# Antibody variants against ribosome-binding factor A

Ribosome-binding factor A, here from Buchnera aphidicola, helps the small ribosomal subunit mature. The site addressed by this antibody Fv spans helices, strands and loops, mixing aromatic side chains with polar groups and lysines.

Target sequence: MLKNFNRAERLGHCFQKELSYILYHNIHDPRLFHKGTITNVSVSRDFKYGKVFIILWSLQNKKKISQYLKILQNASGFISFLLGKRISLRILPKLFFFHDSSFLEGEKISLILKKK

Starting Fv: VH: DVQLQESGPSLVKPSQTLSLTCSVTGDVKRIVVLSWIRKFPGNRLEYMGYVDFNDITFYNPSLKSRISITRDTSKNQYYLDLNSVTTEDTATYYCANANGIYWGQGTLVTVSA VL: DIVLTQSPATLSVTPGNSVSLSCRASQSVDDDLHWYQQKSHESPRLLIKYASTLESGIPSRFRGRGRGTRFRLSINSVETEDFGMYFCQQSEKWPNTFGGGTKLEIK

Predicted complex (target, then binder):
Amino acid sequence: MLKNFNRAERLGHCFQKELSYILYHNIHDPRLFHKGTITNVSVSRDFKYGKVFIILWSLQNKKKISQYLKILQNASGFISFLLGKRISLRILPKLFFFHDSSFLEGEKISLILKKK
Amino acid sequence: DVQLQESGPSLVKPSQTLSLTCSVTGDVKRIVVLSWIRKFPGNRLEYMGYVDFNDITFYNPSLKSRISITRDTSKNQYYLDLNSVTTEDTATYYCANANGIYWGQGTLVTVSA
Amino acid sequence: DIVLTQSPATLSVTPGNSVSLSCRASQSVDDDLHWYQQKSHESPRLLIKYASTLESGIPSRFRGRGRGTRFRLSINSVETEDFGMYFCQQSEKWPNTFGGGTKLEIK
Repeated sequence: MLKNFNRAERLGHCFQKELSYILYHNIHDPRLFHKGTITNVSVSRDFKYGKVFIILWSLQNKKKISQYLKILQNASGFISFLLGKRISLRILPKLFFFHDSSFLEGEKISLILKKK
Repeated sequence: DVQLQESGPSLVKPSQTLSLTCSVTGDVKRIVVLSWIRKFPGNRLEYMGYVDFNDITFYNPSLKSRISITRDTSKNQYYLDLNSVTTEDTATYYCANANGIYWGQGTLVTVSA
Repeated sequence: DIVLTQSPATLSVTPGNSVSLSCRASQSVDDDLHWYQQKSHESPRLLIKYASTLESGIPSRFRGRGRGTRFRLSINSVETEDFGMYFCQQSEKWPNTFGGGTKLEIK
């Protein structure tokens, strides 16, 4: 089972690089374009889905964050299709997009220290 | 708390490559996207481009293929190379994070024969 | 590119009075418009993000408003430390662009 954990982790790093390329170069919606950065991708052991974590460049209110993620999630089928073409996957992963809250000022610094 | 500081030559001759370094100290993980911005004489600001921590770059089309932004994660340094400079590239150069909160002090680069 | 036109170019004011600075975009930038202050020999300082949100640590005498193509930065009861340059910046469309600036100076 260690092989599958290592493969999922390596695939997560691969997804992060390829999805970052897609987000910057293949997604032209001005509401998504140049607004955020992928910080982590967690791939399921069966490789069927991925959690994609994103930080927005500017500190934004919850409304802006929710709007960005909704638009991105609505495009997830297209993004997954492009990912499959770039990596030649047999099964197109289902992608879910989340805000990376670990970089929120003040509160995040305190939480990071408490968690080690 | 994050500190940014630009370094490099203050004088560059026309046709040469302008090369600058942005050094990051403190809580370096807070810099997810690093941008280069320049201020011309006369107070005109130009957003030159950026690099994220996935090494994805994006450049202002006005700079065409003259610009290159790179980073070295082991040194917490970011680099700007601007090729084939002219006197019109004389400006104060800043590195900043993309959210506009953290800025370097700025470094004046003069392009003169 | 989206052109941001700031006016006036120079604004002279006596401390204690209030002022308003204008930024106009050549096309809609929604609320993706930000305001910076830059004093002599200093780096830019973010004041207002997304047209109206005050950045942490910025005095409440600064206020931004606007949406679309017309934006204003107001300073209620100007203080001596407020003199300097003010720039608007849009982040709606790449490349991000800046206005030409308004110089706020003592009358």

All structures are modeled, and every outcome is a prediction drawn from them, not a measurement. Numbering is sequential along each chain. Antibody residues are marked VH or VL; unmarked residues are the target's.

Initially, VH covers Y24, H34, T37, W57 and F103, while VL aspartates pair with K35 and K64. Each variant is built on the running best, and its edits carry forward only if it ranks higher.

## VH D52Y

VH D52, in CDR-H2, hydrogen-bonds to Y24 and rests against Y24 and T37. With tyrosine, the variant scores far below the start. No reliable pose emerges, so crowding by the bulky ring is only a possible explanation.

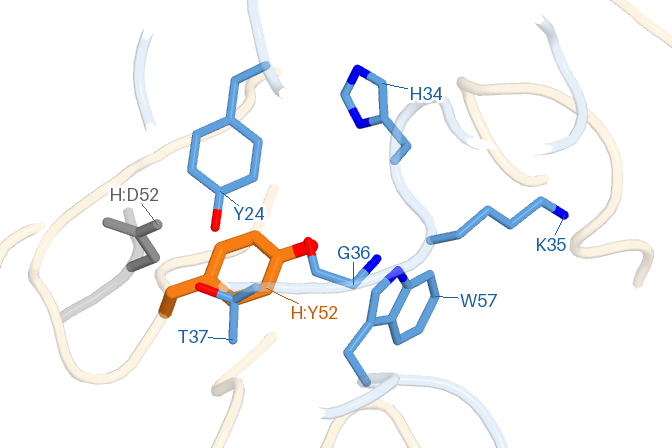
VH D52Y near Y24, T37 and W57, with the old side chain gray, the new one orange and target residues blue. Only one of the repeated predictions is pictured each time, with dashes for its possible hydrogen bonds; the text goes by what most predictions agree on, which may be fewer bonds.

## VH I56S

In CDR-H2, VH I56 lies against the helical residues S20 and Y24. Serine leaves predicted affinity about the same. It keeps the Y24 contact, suggesting that the larger hydrophobic group is dispensable.

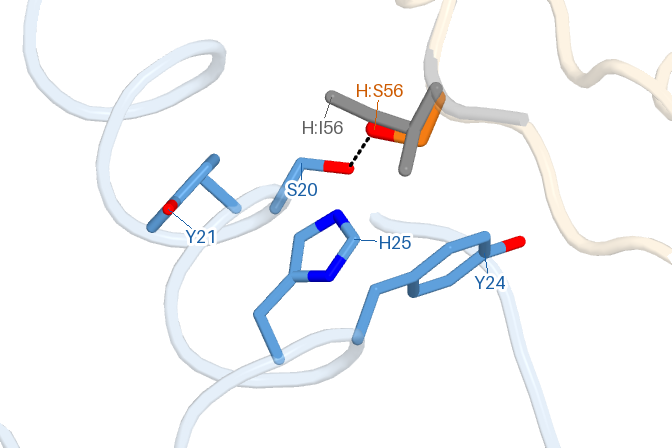
VH I56S beside S20 and Y24.

## VH N99R

VH N99, in CDR-H3, shares a backbone-to-backbone hydrogen bond with W57. Predicted affinity increases greatly with arginine, and this variant becomes the running best.

The long side chain lies against W57 and L104, plausibly covering nonpolar surface beyond asparagine's reach. Shifts elsewhere may contribute: VH D52 moves its hydrogen bond from Y24 to T37, and VL D30 gains a salt bridge to K64.

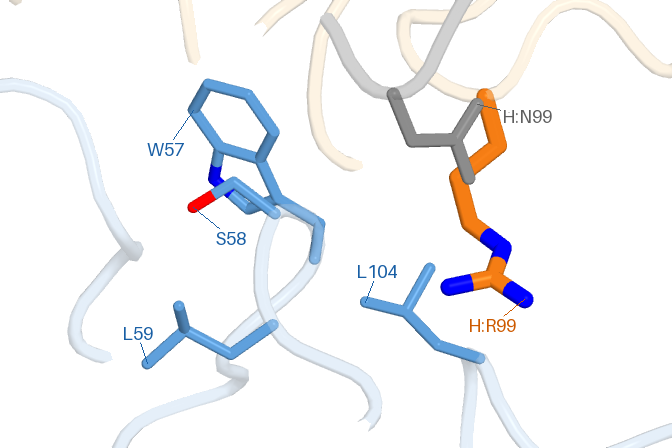
VH N99R with W57 and L104.

## VL D32T

In the running best, VL D32 of CDR-L1 only grazes S58 and K64. The threonine variant ranks about level. Its side chain just reaches K64, so one marginal contact seems to replace another.

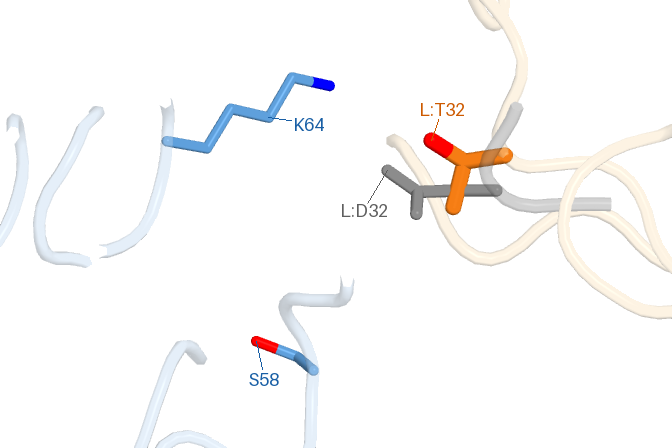
VL D32T near S58 and K64.

## VH K29R

VH K29, in CDR-H1, brushes F103. Substituting arginine makes little difference to the ranking. Both the positive charge and the glancing contact persist.

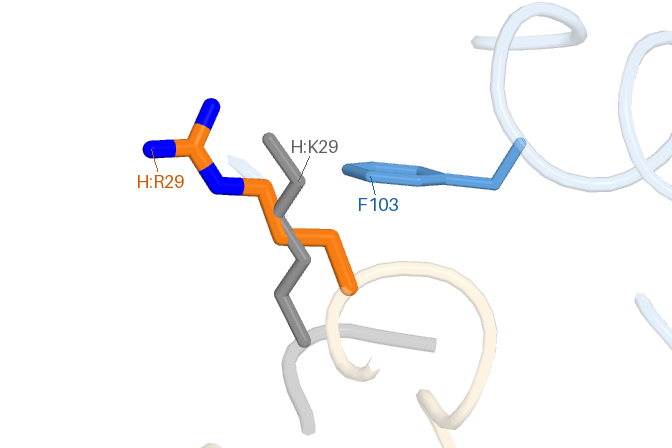
VH K29R beside F103.

## VL N96W

VL N96, in CDR-L3, has no consistent target partner. Tryptophan is predicted to strengthen binding and joins the running best. The indole meets H34 and W57, probably filling space that asparagine leaves open beside these rings. VH F58 loses its contact with F33, apparently an affordable cost.

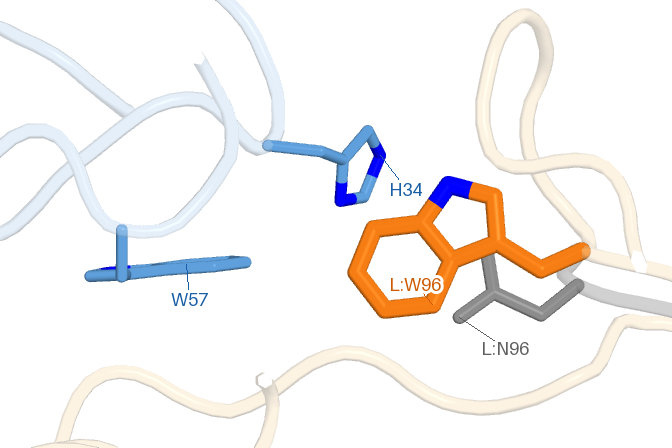
VL N96W with H34 and W57.

## VH R30N/V32I/Y50P

In CDR-H1, VH R30 hydrogen-bonds to the G106 backbone, and VH V32 sits against T37, I55 and F103. VH Y50, in CDR-H2, hydrogen-bonds to H34 and touches both H34 and W57. Together the edits rank lower than the running best.

Isoleucine keeps valine's partners, but asparagine and proline make no lasting target contact. The lost hydrogen bonds and aromatic packing may explain the decline, though no single edit can be blamed.

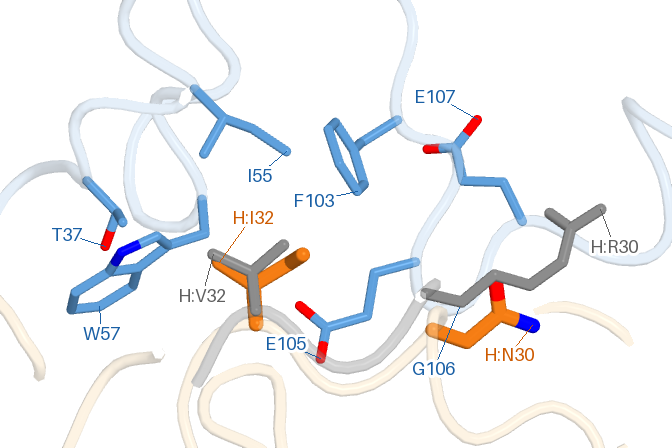
VH R30N/V32I near T37, I55, F103 and G106.

## VL S91V

VL S91, in CDR-L3, scarcely reaches S58. Predicted affinity holds steady with valine. The new residue has no regular target contact, suggesting that little depends on this serine.

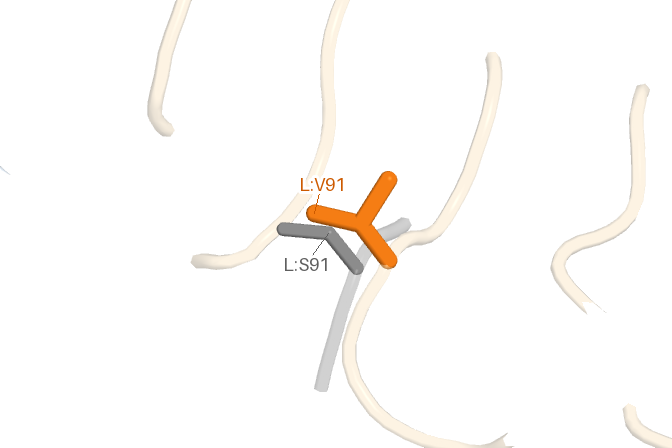
VL S91V, with no target residue near enough to draw.

## VH D52E

VH D52 now rests on T37 and hydrogen-bonds to it. Glutamate is predicted to weaken binding. It still touches T37 but loses the bond, and a new salt bridge from VH D55 to K17 does not compensate. Since charge is conserved and tyrosine also ranks lower, this position probably needs a short, precisely placed side chain.

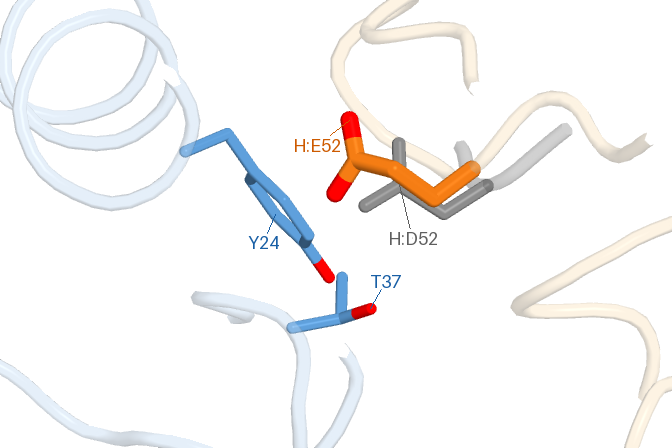
VH D52E beside Y24 and T37.

## VH R30Y/N54H and VL E92D

VH R30 bonds to the G106 backbone, while VH N54 of CDR-H2 hydrogen-bonds to Q16, S20 and the I38 backbone. VL E92, in CDR-L3, skims K35. Predicted affinity decreases with the combination.

Tyrosine lies against F103, G106 and S110 without the backbone bond, histidine retains only the bond to I38, and aspartate still skims K35. VH D52 also loses its bond to T37. The thinner polar network likely outweighs a new salt bridge from VH R99 to E107, although the edits are not separated.

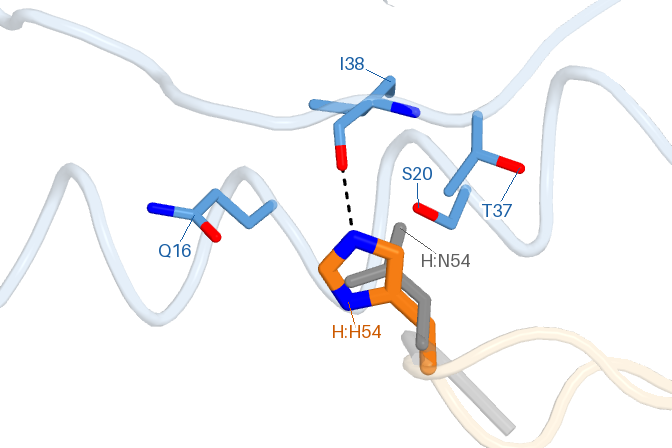
VH N54H among Q16, S20, T37 and I38.

## VH I101V

VH I101, in CDR-H3, lacks a persistent target contact. The valine variant scores on a par with the running best. Valine touches G106 and VH N97 bonds to E105, while VH V32 leaves F103, so gains and losses may cancel.

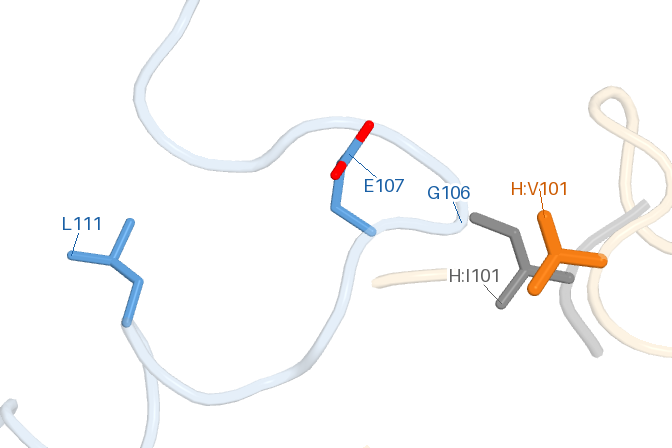
VH I101V near G106, E107 and L111.

## VL D32S

In the current model, VL D32 forms a salt bridge with K64. Serine leaves the ranking essentially unchanged. It hardly touches K64, while VH D55 gains a bridge to K17. The lost ion pair may be offset, or simply worth little.

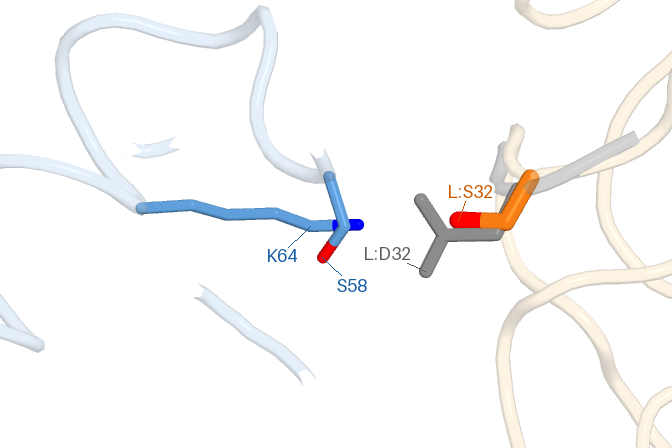
VL D32S with S58 and K64.

## VH Y50N/R99Q and VL T53R

VH Y50 engages H34 and W57, VH R99 lies along W57 and L104, and VL T53 of CDR-L2 touches and hydrogen-bonds to Q60. The combined variant ranks alongside the running best.

Asparagine preserves a hydrogen bond to H34, and the new arginine preserves one to Q60, but glutamine only grazes W57 and F103. New backbone bonds from VH T57 to Y24 and VL E92 to K35 may balance the reduced packing.

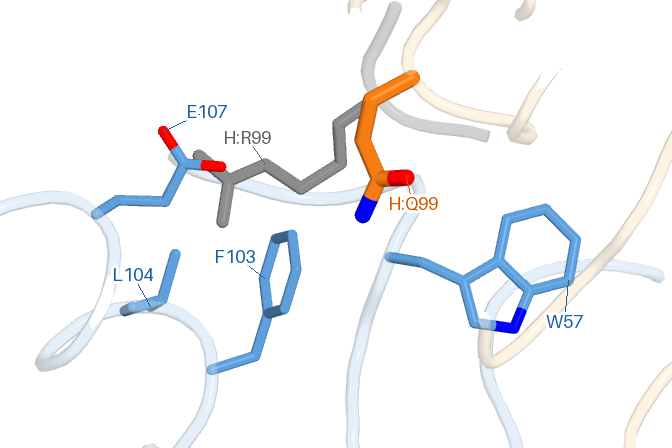
VH R99Q near W57, F103 and L104.

## VH F53I/I101E and VL W94M

VH F53, in CDR-H2, covers the strand residues T37 and T39. VH I101 has no stable partner, and VL W94 of CDR-L3 leans on H34. This variant scores above the running best and replaces it, carrying all three edits forward.

Isoleucine and methionine keep their predecessors' partners, and glutamate brushes L104. VH R99 gains a hydrogen bond to the L56 backbone, although framework residue VH R71 comes near the similarly charged K17. Smaller side chains may let the interface settle better, but the contacts do not single out a cause.

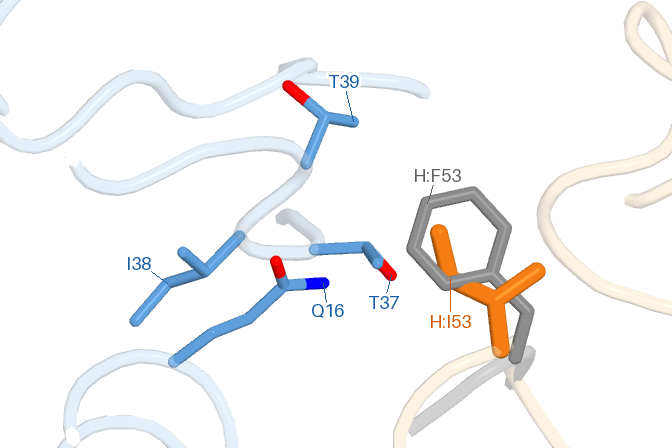
VH F53I beside T37 and T39.

## VH D55P

VH D55, in CDR-H2, forms a salt bridge with K17. Proline has little effect on predicted affinity. The bridge disappears, but so does the close approach of VH R71 to K17, perhaps removing attraction and repulsion together.

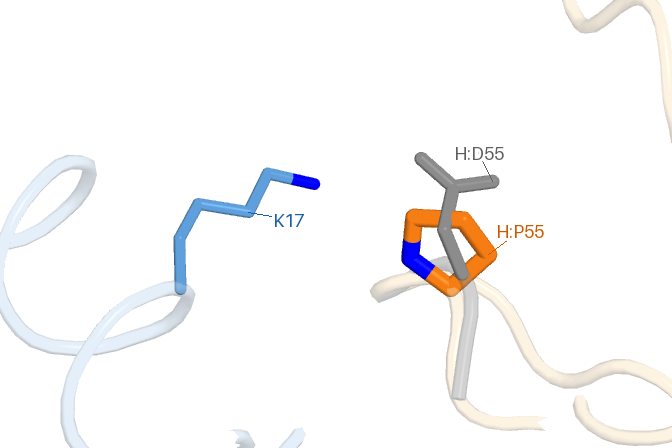
VH D55P near K17.

## VH R99K

VH R99 hydrogen-bonds to the L56 and W57 backbones and lies against W57 and L104. Lysine scores about the same. Only the W57 packing survives, suggesting that reach toward this ring matters more than arginine's hydrogen bonds.

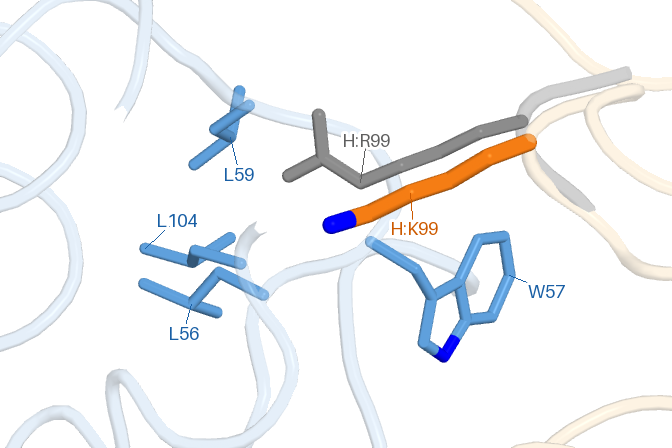
VH R99K with L56, W57 and L104.

## VH K29R/R30N and VL D30F

VH K29 brushes F103, VH R30 contacts F103 and bonds to the G106 backbone, and VL D30 of CDR-L1 pairs with K64. The ranking hardly moves with these edits. Both new VH residues merely graze F103, while phenylalanine rests against K64. Either the lost interactions count for little or the new packing compensates.

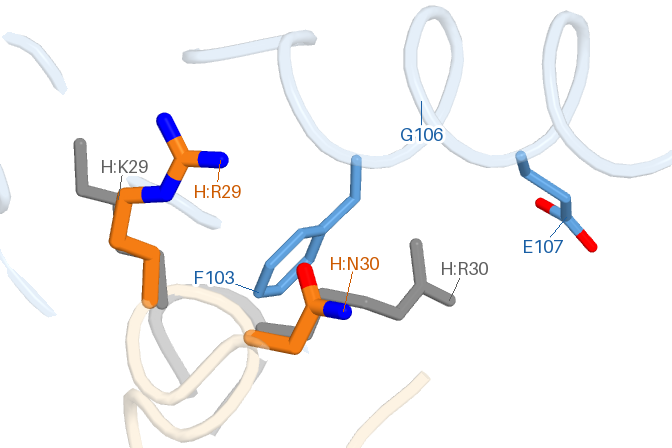
VH K29R/R30N near F103, G106 and E107.

## VL Y50I

VL Y50, in CDR-L2, sits against the loop residues L59 and Q60. Isoleucine is predicted to leave binding much as it is. It retains Q60, which VH R99 now also touches, so an aromatic ring seems unnecessary here.

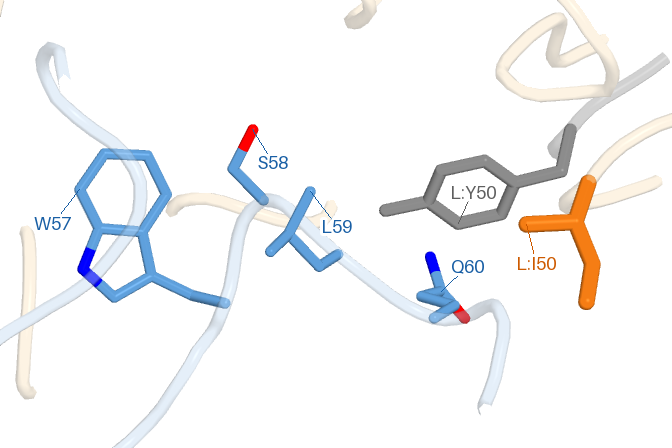
VL Y50I beside L59 and Q60.

## What the target asks of a binder

The best design overall carries VH F53I/N99R/I101E and VL W94M/N96W. It ranks far higher than the start, and its interface is modeled with confidence.

Final Fv: VH: DVQLQESGPSLVKPSQTLSLTCSVTGDVKRIVVLSWIRKFPGNRLEYMGYVDINDITFYNPSLKSRISITRDTSKNQYYLDLNSVTTEDTATYYCANARGEYWGQGTLVTVSA VL: DIVLTQSPATLSVTPGNSVSLSCRASQSVDDDLHWYQQKSHESPRLLIKYASTLESGIPSRFRGRGRGTRFRLSINSVETEDFGMYFCQQSEKMPWTFGGGTKLEIK

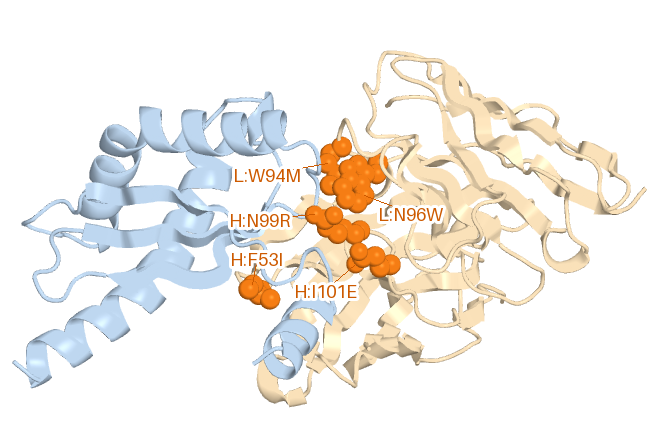
The final complex, with the target pale blue, the binder pale orange and side chains that differ from the start as orange spheres.

The predictions favor packing around W57 and H34. The clearest support is for a long side chain at VH 99, arginine or lysine, and tryptophan at VL 96. VH I53, VH E101 and VL M94 are favored as a set.

Beside T37, the models prefer a short aspartate at VH 52. Less directly, combined edits support keeping the hydrogen bonds of VH N54 to Q16 and S20, and a partner for H34 at VH 50. The salt bridges to K17 and K64 appear replaceable, as do VH I56 and VL Y50. The predictions argue against enlarging VH 52 and against combinations that strip hydrogen bonds from CDR-H2.